The target is the KH domain of polyribonucleotide nucleotidyltransferase from Thermus thermophilus.

Target sequence: PRILSLKVPVEKIGLVIGPGGKNVRALEELGVEVDIEEDGTVRIYSSDLNAALEAKKRIEDLTREAK

Starting antibody Fv, numbered sequentially along each chain: VH: EVQLVESGGGLVQPGGSLRLSCAASGFYFKTYYMNWVRQAPGKGLEWVGEIKKKSDSYTTHYAESVKGRFTISRDDSKNSLYLQMNSLKTEDTAVYYCARSRRYKYGDYSYNGGFDPWGQGTTVTVSS VL: DIVMTQTPLSLSVTPGQPASISCKSSQSLRDNKDNTLLNWVLQKPGQSPQRLIYEVSYRGSGVPDRFSGSGSGTDFTLKISRVEAEDVGVYYCMQTLKLTTFGQGTKLEIK

All structures and binding effects here are computed rather than measured, and may be mistaken.

## Variant 1: H:Y106H

With H:Y106H, the antibody is predicted to bind the target more tightly. (H: and L: mark its heavy and light chains; target residues have no prefix.) In CDR-H3, the original tyrosine rests against I13. Histidine keeps that contact, also meets V10 and G14, and forms a hydrogen bond with the V10 backbone. Its smaller ring probably places a polar atom where this helix can use it, which the more distant tyrosine hydroxyl does not. This variant becomes the running best.

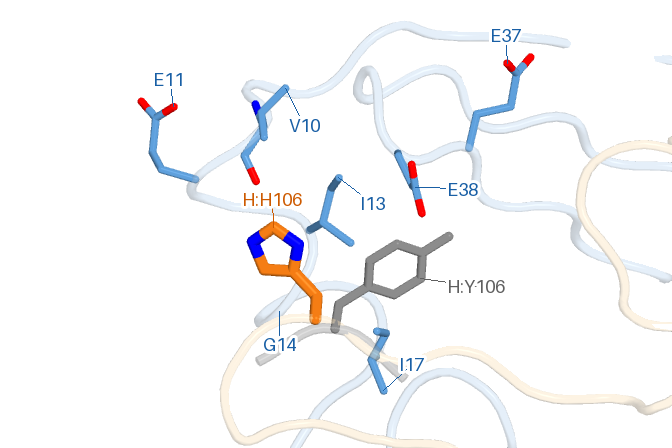
H:Y106H, with the old side chain in gray, the new one in orange, and target residues including V10, I13 and G14 in blue. Only one of the repeated predictions is pictured each time, with dashes for its possible hydrogen bonds; the discussion ignores those that don't recur across predictions.

## Variant 2: L:Y58R

L:Y58R makes predicted binding much weaker. This CDR-L2 tyrosine lies against the target's R25. Arginine still touches R25, but now brings a positive charge right beside another. An aromatic ring is a comfortable neighbor for arginine, and trading it for electrostatic repulsion is the likely cost. L:Y58 stays.

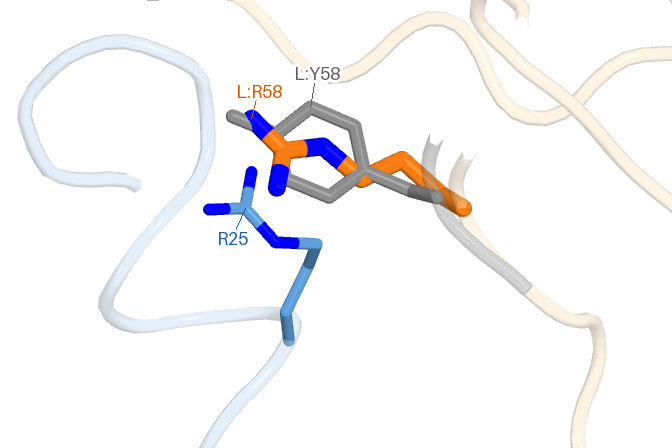
L:Y58R beside target residue R25.

## Variant 3: H:F27H

For H:F27H, predicted binding moves neither clearly up nor down. The phenylalanine in CDR-H1 only grazes D35 and Y45, and histidine only grazes Y45. Neither ring engages the target much, which may be why the choice matters little. The mutation is not carried forward.

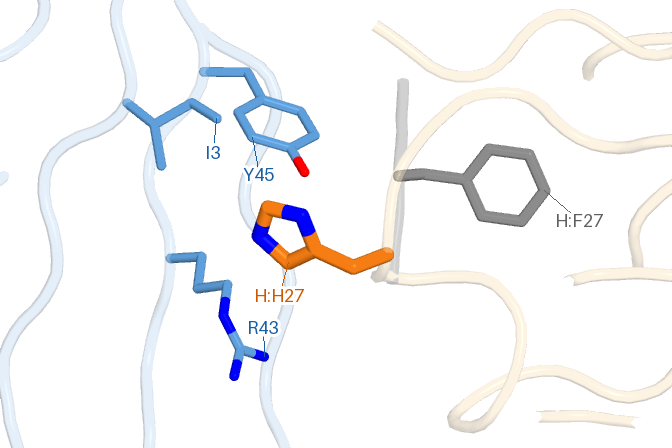
H:F27H near target residues I3, R43 and Y45, with the old binder laid onto the new pose.

## Variant 4: H:Y28T

Carrying H:Y28T, the binder is expected to hold the target more tightly. In CDR-H1, the tyrosine lies across D35, E37 and R43, while its backbone hydrogen-bonds to D35. Threonine instead bonds to E33 through both backbone and side chain, and sits against Y45. Nearby, H:Y32 gains a hydrogen bond to E33, though H:Y104 loses contact with D35.

A short side chain with a hydroxyl seems to suit this acidic strand, since it can donate a hydrogen bond at close range. H:Y28T joins H:Y106H in the running best.

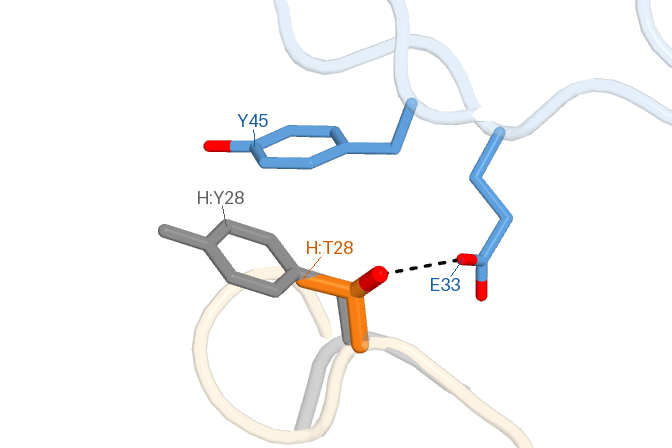
H:Y28T with target residues E33 and Y45, the old binder superimposed on the new pose.

## Variant 5: L:N35Q

L:N35Q makes modelled binding far weaker. The CDR-L1 asparagine scarcely reaches G20, in a target loop, whereas glutamine, with the same amide on a longer arm, makes fuller contact with it. These contacts do not explain the loss, but they show that touching more of the target is no guarantee of a gain. L:N35 is retained.

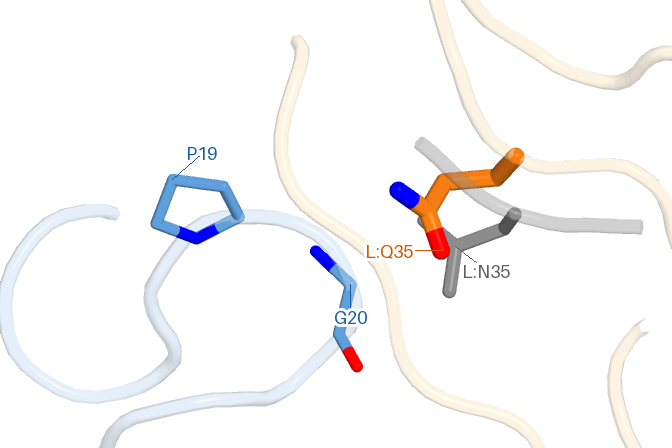
L:N35Q next to target residues P19 and G20.

## Variant 6: H:H106Y

H:H106Y sends predicted binding sharply downward. Restoring tyrosine to this CDR-H3 position removes the hydrogen bond to the V10 backbone, although the ring touches I13 and G14. The binder also shifts on the target. H:K53 and H:S55 gain polar contacts with E37 and H:K105 meets E38, but H:Y109 comes away from G14, I17 and G18.

Read alongside variant 1, this suggests that histidine helps seat the loop against the helix, with benefits beyond its own bond. The running best keeps H:H106.

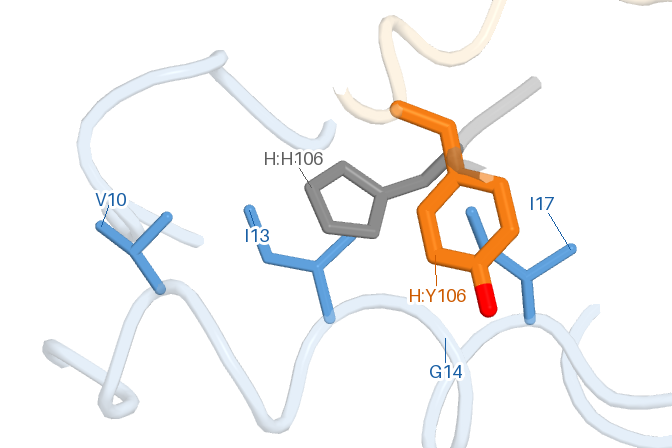
H:H106Y among target residues V10, I13, G14 and I17.

## Variant 7: H:R102Y

With H:R102Y, the antibody is predicted to bind much more loosely. This CDR-H3 arginine forms a salt bridge with E28 and a hydrogen bond to the V34 backbone. Tyrosine makes neither and merely brushes E28 and E33. A new salt bridge between L:E55 and R25 is evidently not enough to compensate. The acidic patch appears to call for arginine's reach and positive charge, and H:R102 stays.

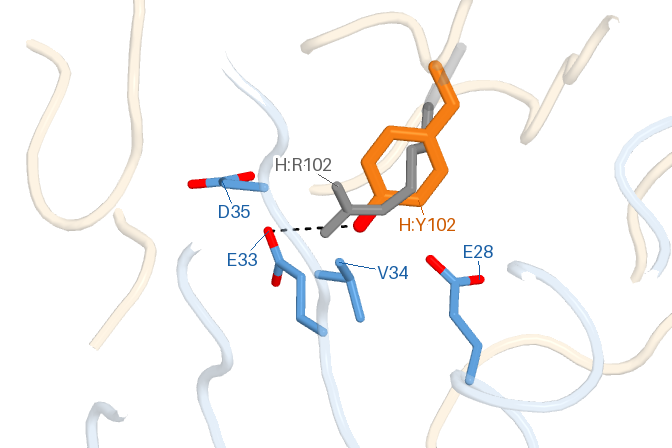
H:R102Y with target residues E28, E33, V34 and D35.

## Variant 8: H:T28V

H:T28V makes computed binding weaker. Valine is nearly the same shape as threonine but has a methyl in place of the hydroxyl, so the comparison separates polarity from size. The hydrogen bonds to E33 and the contact with Y45 give way to a backbone bond and contact with D35. H:Y32 loses its bond to E33 too.

Threonine's advantage therefore seems to involve its hydroxyl as well as any benefit of being small. H:T28 remains.

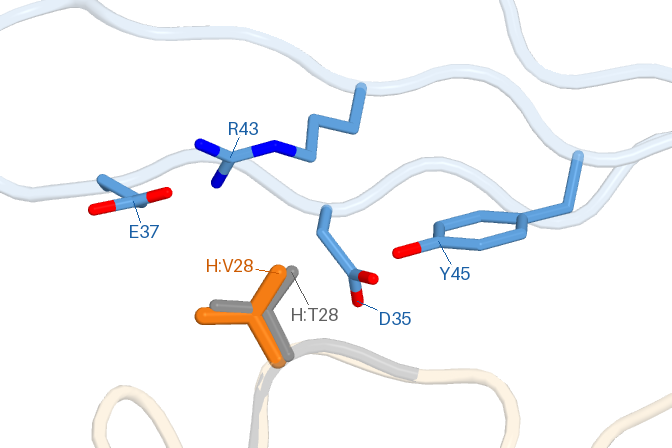
H:T28V near target residues D35, E37, R43 and Y45, with the old binder overlaid on the new pose.

## Variant 9: H:S110A

For H:S110A, the predicted direction of binding is steeply downward. The backbone of this CDR-H3 serine hydrogen-bonds to the backbone of G21. Alanine loses that bond and has only glancing contact with I17, G20 and G21. Since alanine has the same backbone atoms, the effect is presumably indirect, perhaps through the shape the loop adopts. Serine is kept.

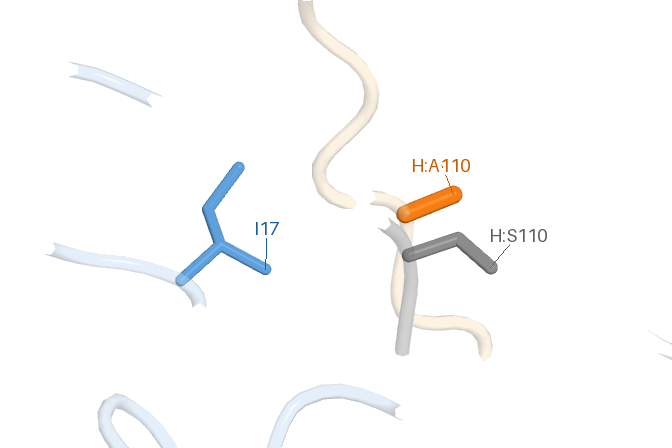
H:S110A beside target residue I17.

## Variant 10: H:K30H + H:Y32R + L:D34Y

With H:K30H + H:Y32R + L:D34Y, the design is predicted to bind more tightly. In CDR-H1, H:K30 hardly reaches Y45, while its histidine replacement hydrogen-bonds to E37. H:R32 trades the tyrosine's contacts with E33 for a salt bridge to D35 and a hydrogen bond to the V34 backbone. In CDR-L1, L:Y34 covers G20 as well as the P19 that aspartate touched. One possible cost is that H:D116 now lies near the similarly charged E33.

Hydrogen-bond donors and positive charge plausibly suit the acidic strand, as a flat ring suits a proline-glycine loop, but the gain cannot be assigned to any one mutation. All three enter the running best. In this complex, H:T28 hydrogen-bonds to D35 and Y45 instead of E33.

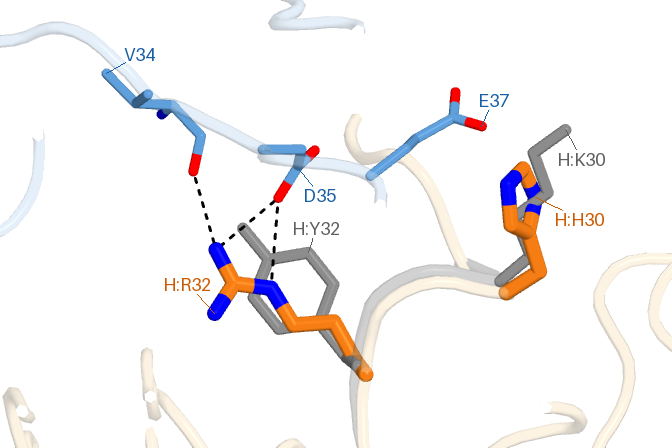
H:Y32R and H:K30H with target residues V34, D35 and E37, the old binder laid onto the new pose.

## Variant 11: H:T28H + L:Y34I + L:N35L

H:T28H + L:Y34I + L:N35L makes predicted binding much weaker. H:H28 leans on E33 and Y45 without threonine's hydrogen bonds to D35 and Y45. Neither L:I34 nor L:L35 keeps a lasting contact with the target, so their predecessors' hold on P19 and G20 is gone.

The pose changes as well. H:T31 moves from E37 to D35 and Y45, H:R32 gains a salt bridge to E33, H:V2 leaves E33, and H:H30 loses its bond to E37. Disruption on either chain could account for the drop, and none of the mutations is kept.

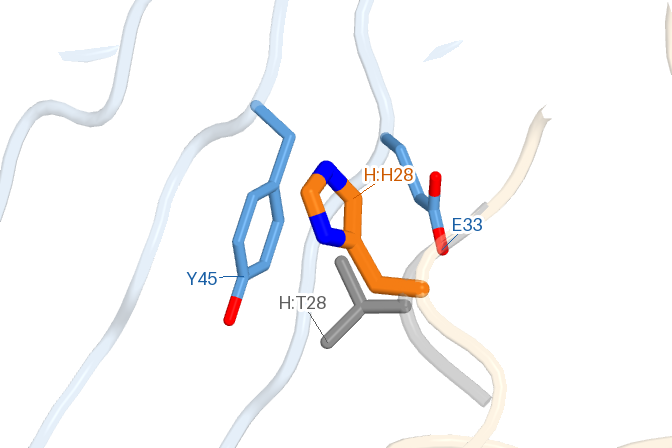
H:T28H with target residues E33 and Y45, the old binder superimposed on the new pose.

## Variant 12: H:Y111F

H:Y111F moves modelled binding downward. Phenylalanine preserves this CDR-H3 ring's contacts with G21, V24 and R25, but lacks the hydroxyl that bonds to E28. Elsewhere, the hydrogen bonds from H:Y104 to E28 and from H:T28 to D35 disappear, and E33 gains contact with H:R102 while losing H:V2. With the ring still in place, the hydroxyl looks like the important difference, perhaps helping to organize the polar groups around E28. H:Y111 stays.

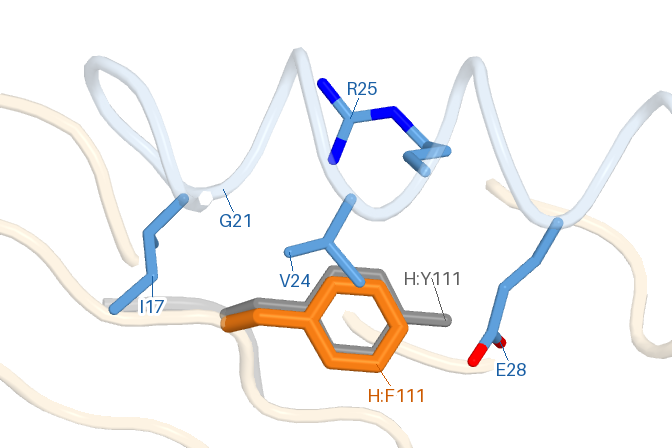
H:Y111F among target residues G21, V24, R25 and E28.

## Variant 13: H:G26N + H:Y109H + L:Y54F

With H:G26N + H:Y109H + L:Y54F, the antibody is expected to bind about as well as the running best. H:N26 in CDR-H1 only skims Y45, as glycine does. H:H109 in CDR-H3 covers G14, I17, G18 and P19 just as tyrosine does, and the framework residue L:F54 maintains the contact with R25.

A flat ring may be enough at those last two positions, although opposing effects could be cancelling. The running best is unchanged.

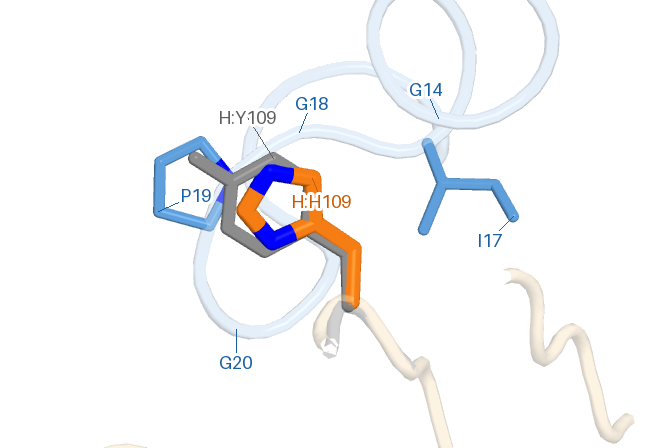
H:Y109H against target residues G14, I17, G18 and P19.

## Variant 14: H:T28F + H:H106Y + L:Y34D

H:T28F + H:H106Y + L:Y34D makes computed binding far weaker. H:F28 keeps the backbone bond to D35 and spreads over D35, E37, T41 and R43, but cannot make threonine's side-chain hydrogen bonds. H:Y106 bonds to the backbone of I36 instead of V10, touching I13, I17, I36 and E38. L:D34 lets go of P19 and G20.

The larger heavy-chain rings reach more of the target, yet apparently do not make up for the specific interactions lost. The set is discarded.

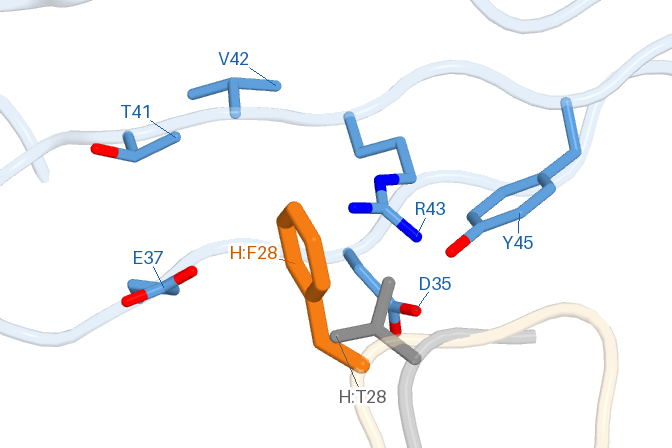
H:T28F with target residues including D35, E37, T41 and R43.

## Variant 15: L:Y58F

For L:Y58F, predicted binding stays roughly level. Phenylalanine loses the tyrosine's hydrogen bond to R25 but still lies against that side chain. The ring seems to be what counts here, which fits the large predicted loss with arginine in variant 2. Compare H:Y111F, where removing the same hydroxyl has a cost: hydrogen bonds are not all worth the same. The running best keeps L:Y58.

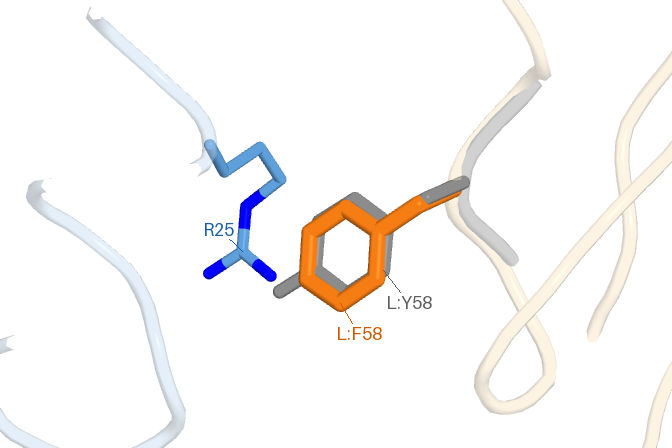
L:Y58F beside target residue R25.

## Variant 16: H:S110W

With H:S110W, the binder is predicted to hold the target more loosely. Tryptophan preserves the backbone hydrogen bond to G21, but its large ring adds no contact, and H:H106 loses touch with G14. The bulk may disturb the loop's fit, while the surviving bond could explain why the penalty is milder than alanine's in the earlier background. H:S110 remains.

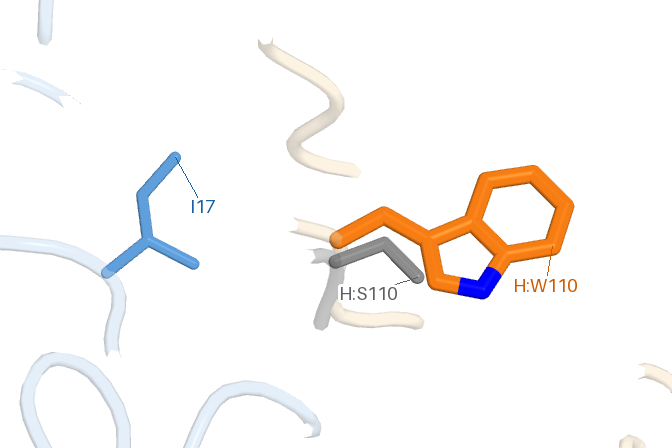
H:S110W near target residue I17.

## Variant 17: H:H106Y + L:Y34D + L:Y58F

H:H106Y + L:Y34D + L:Y58F makes predicted binding weaker. H:Y106 again swaps the V10 backbone for that of I36, L:D34 fails to hold P19 and G20, and L:F58 touches R25 without a hydrogen bond. H:Y104 also loses its bond to E28.

Because L:Y58F alone changes little, the two reversions are the likelier causes. Variant 14 shares them and falls further, hinting that H:T28F carries a cost of its own. None of these mutations is adopted.

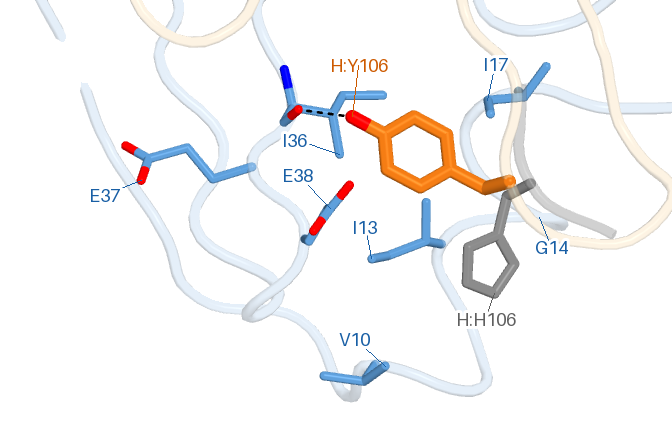
H:H106Y with target residues including V10, I13, I17, I36 and E38.

## The resulting design

The best design overall is variant 10, which carries H:Y28T + H:K30H + H:Y32R + H:Y106H + L:D34Y. It is predicted to bind far better than the starting antibody, and its interface is modelled with confidence.

Final sequence: VH: EVQLVESGGGLVQPGGSLRLSCAASGFTFHTRYMNWVRQAPGKGLEWVGEIKKKSDSYTTHYAESVKGRFTISRDDSKNSLYLQMNSLKTEDTAVYYCARSRRYKHGDYSYNGGFDPWGQGTTVTVSS VL: DIVMTQTPLSLSVTPGQPASISCKSSQSLRDNKYNTLLNWVLQKPGQSPQRLIYEVSYRGSGVPDRFSGSGSGTDFTLKISRVEAEDVGVYYCMQTLKLTTFGQGTKLEIK

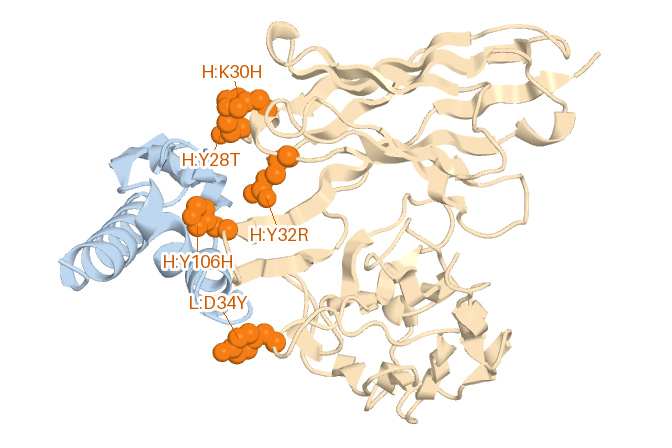
The whole final complex, with the target in pale blue, the binder in pale orange, and side chains that differ from the start as orange spheres.

## What this target wants from a binder

Along the acidic surface formed by E28, E33, D35, E37 and E38, the predictions favor positive charges and hydrogen-bond donors. Single mutations support arginine at H:102, a small hydroxyl-bearing threonine at H:28, and tyrosine with its hydroxyl at H:111. H:H30 and H:R32 fit the same pattern, though they are supported only as a group with L:Y34. H:K53, H:S55 and H:R100 also make polar contacts here but are untested.

From V10 to G21, the predictions favor a close fit to the target's backbone, with histidine at H:106 bonding to V10 and serine at H:110 pairing with G21. Flat rings at H:109 and L:34 appear to suit the glycine-rich stretch around P19. Beside R25, they favor an aromatic ring at L:58, and probably at L:54, with the hydroxyl optional.

They disfavor a positive charge at L:58, an uncharged ring at H:102, tyrosine at H:106, alanine or tryptophan at H:110, and glutamine at L:35. At H:28, valine and tyrosine both fall short of threonine, and other rings look unpromising. Across this interface, the predictions tend to reward well-placed polar groups over added bulk.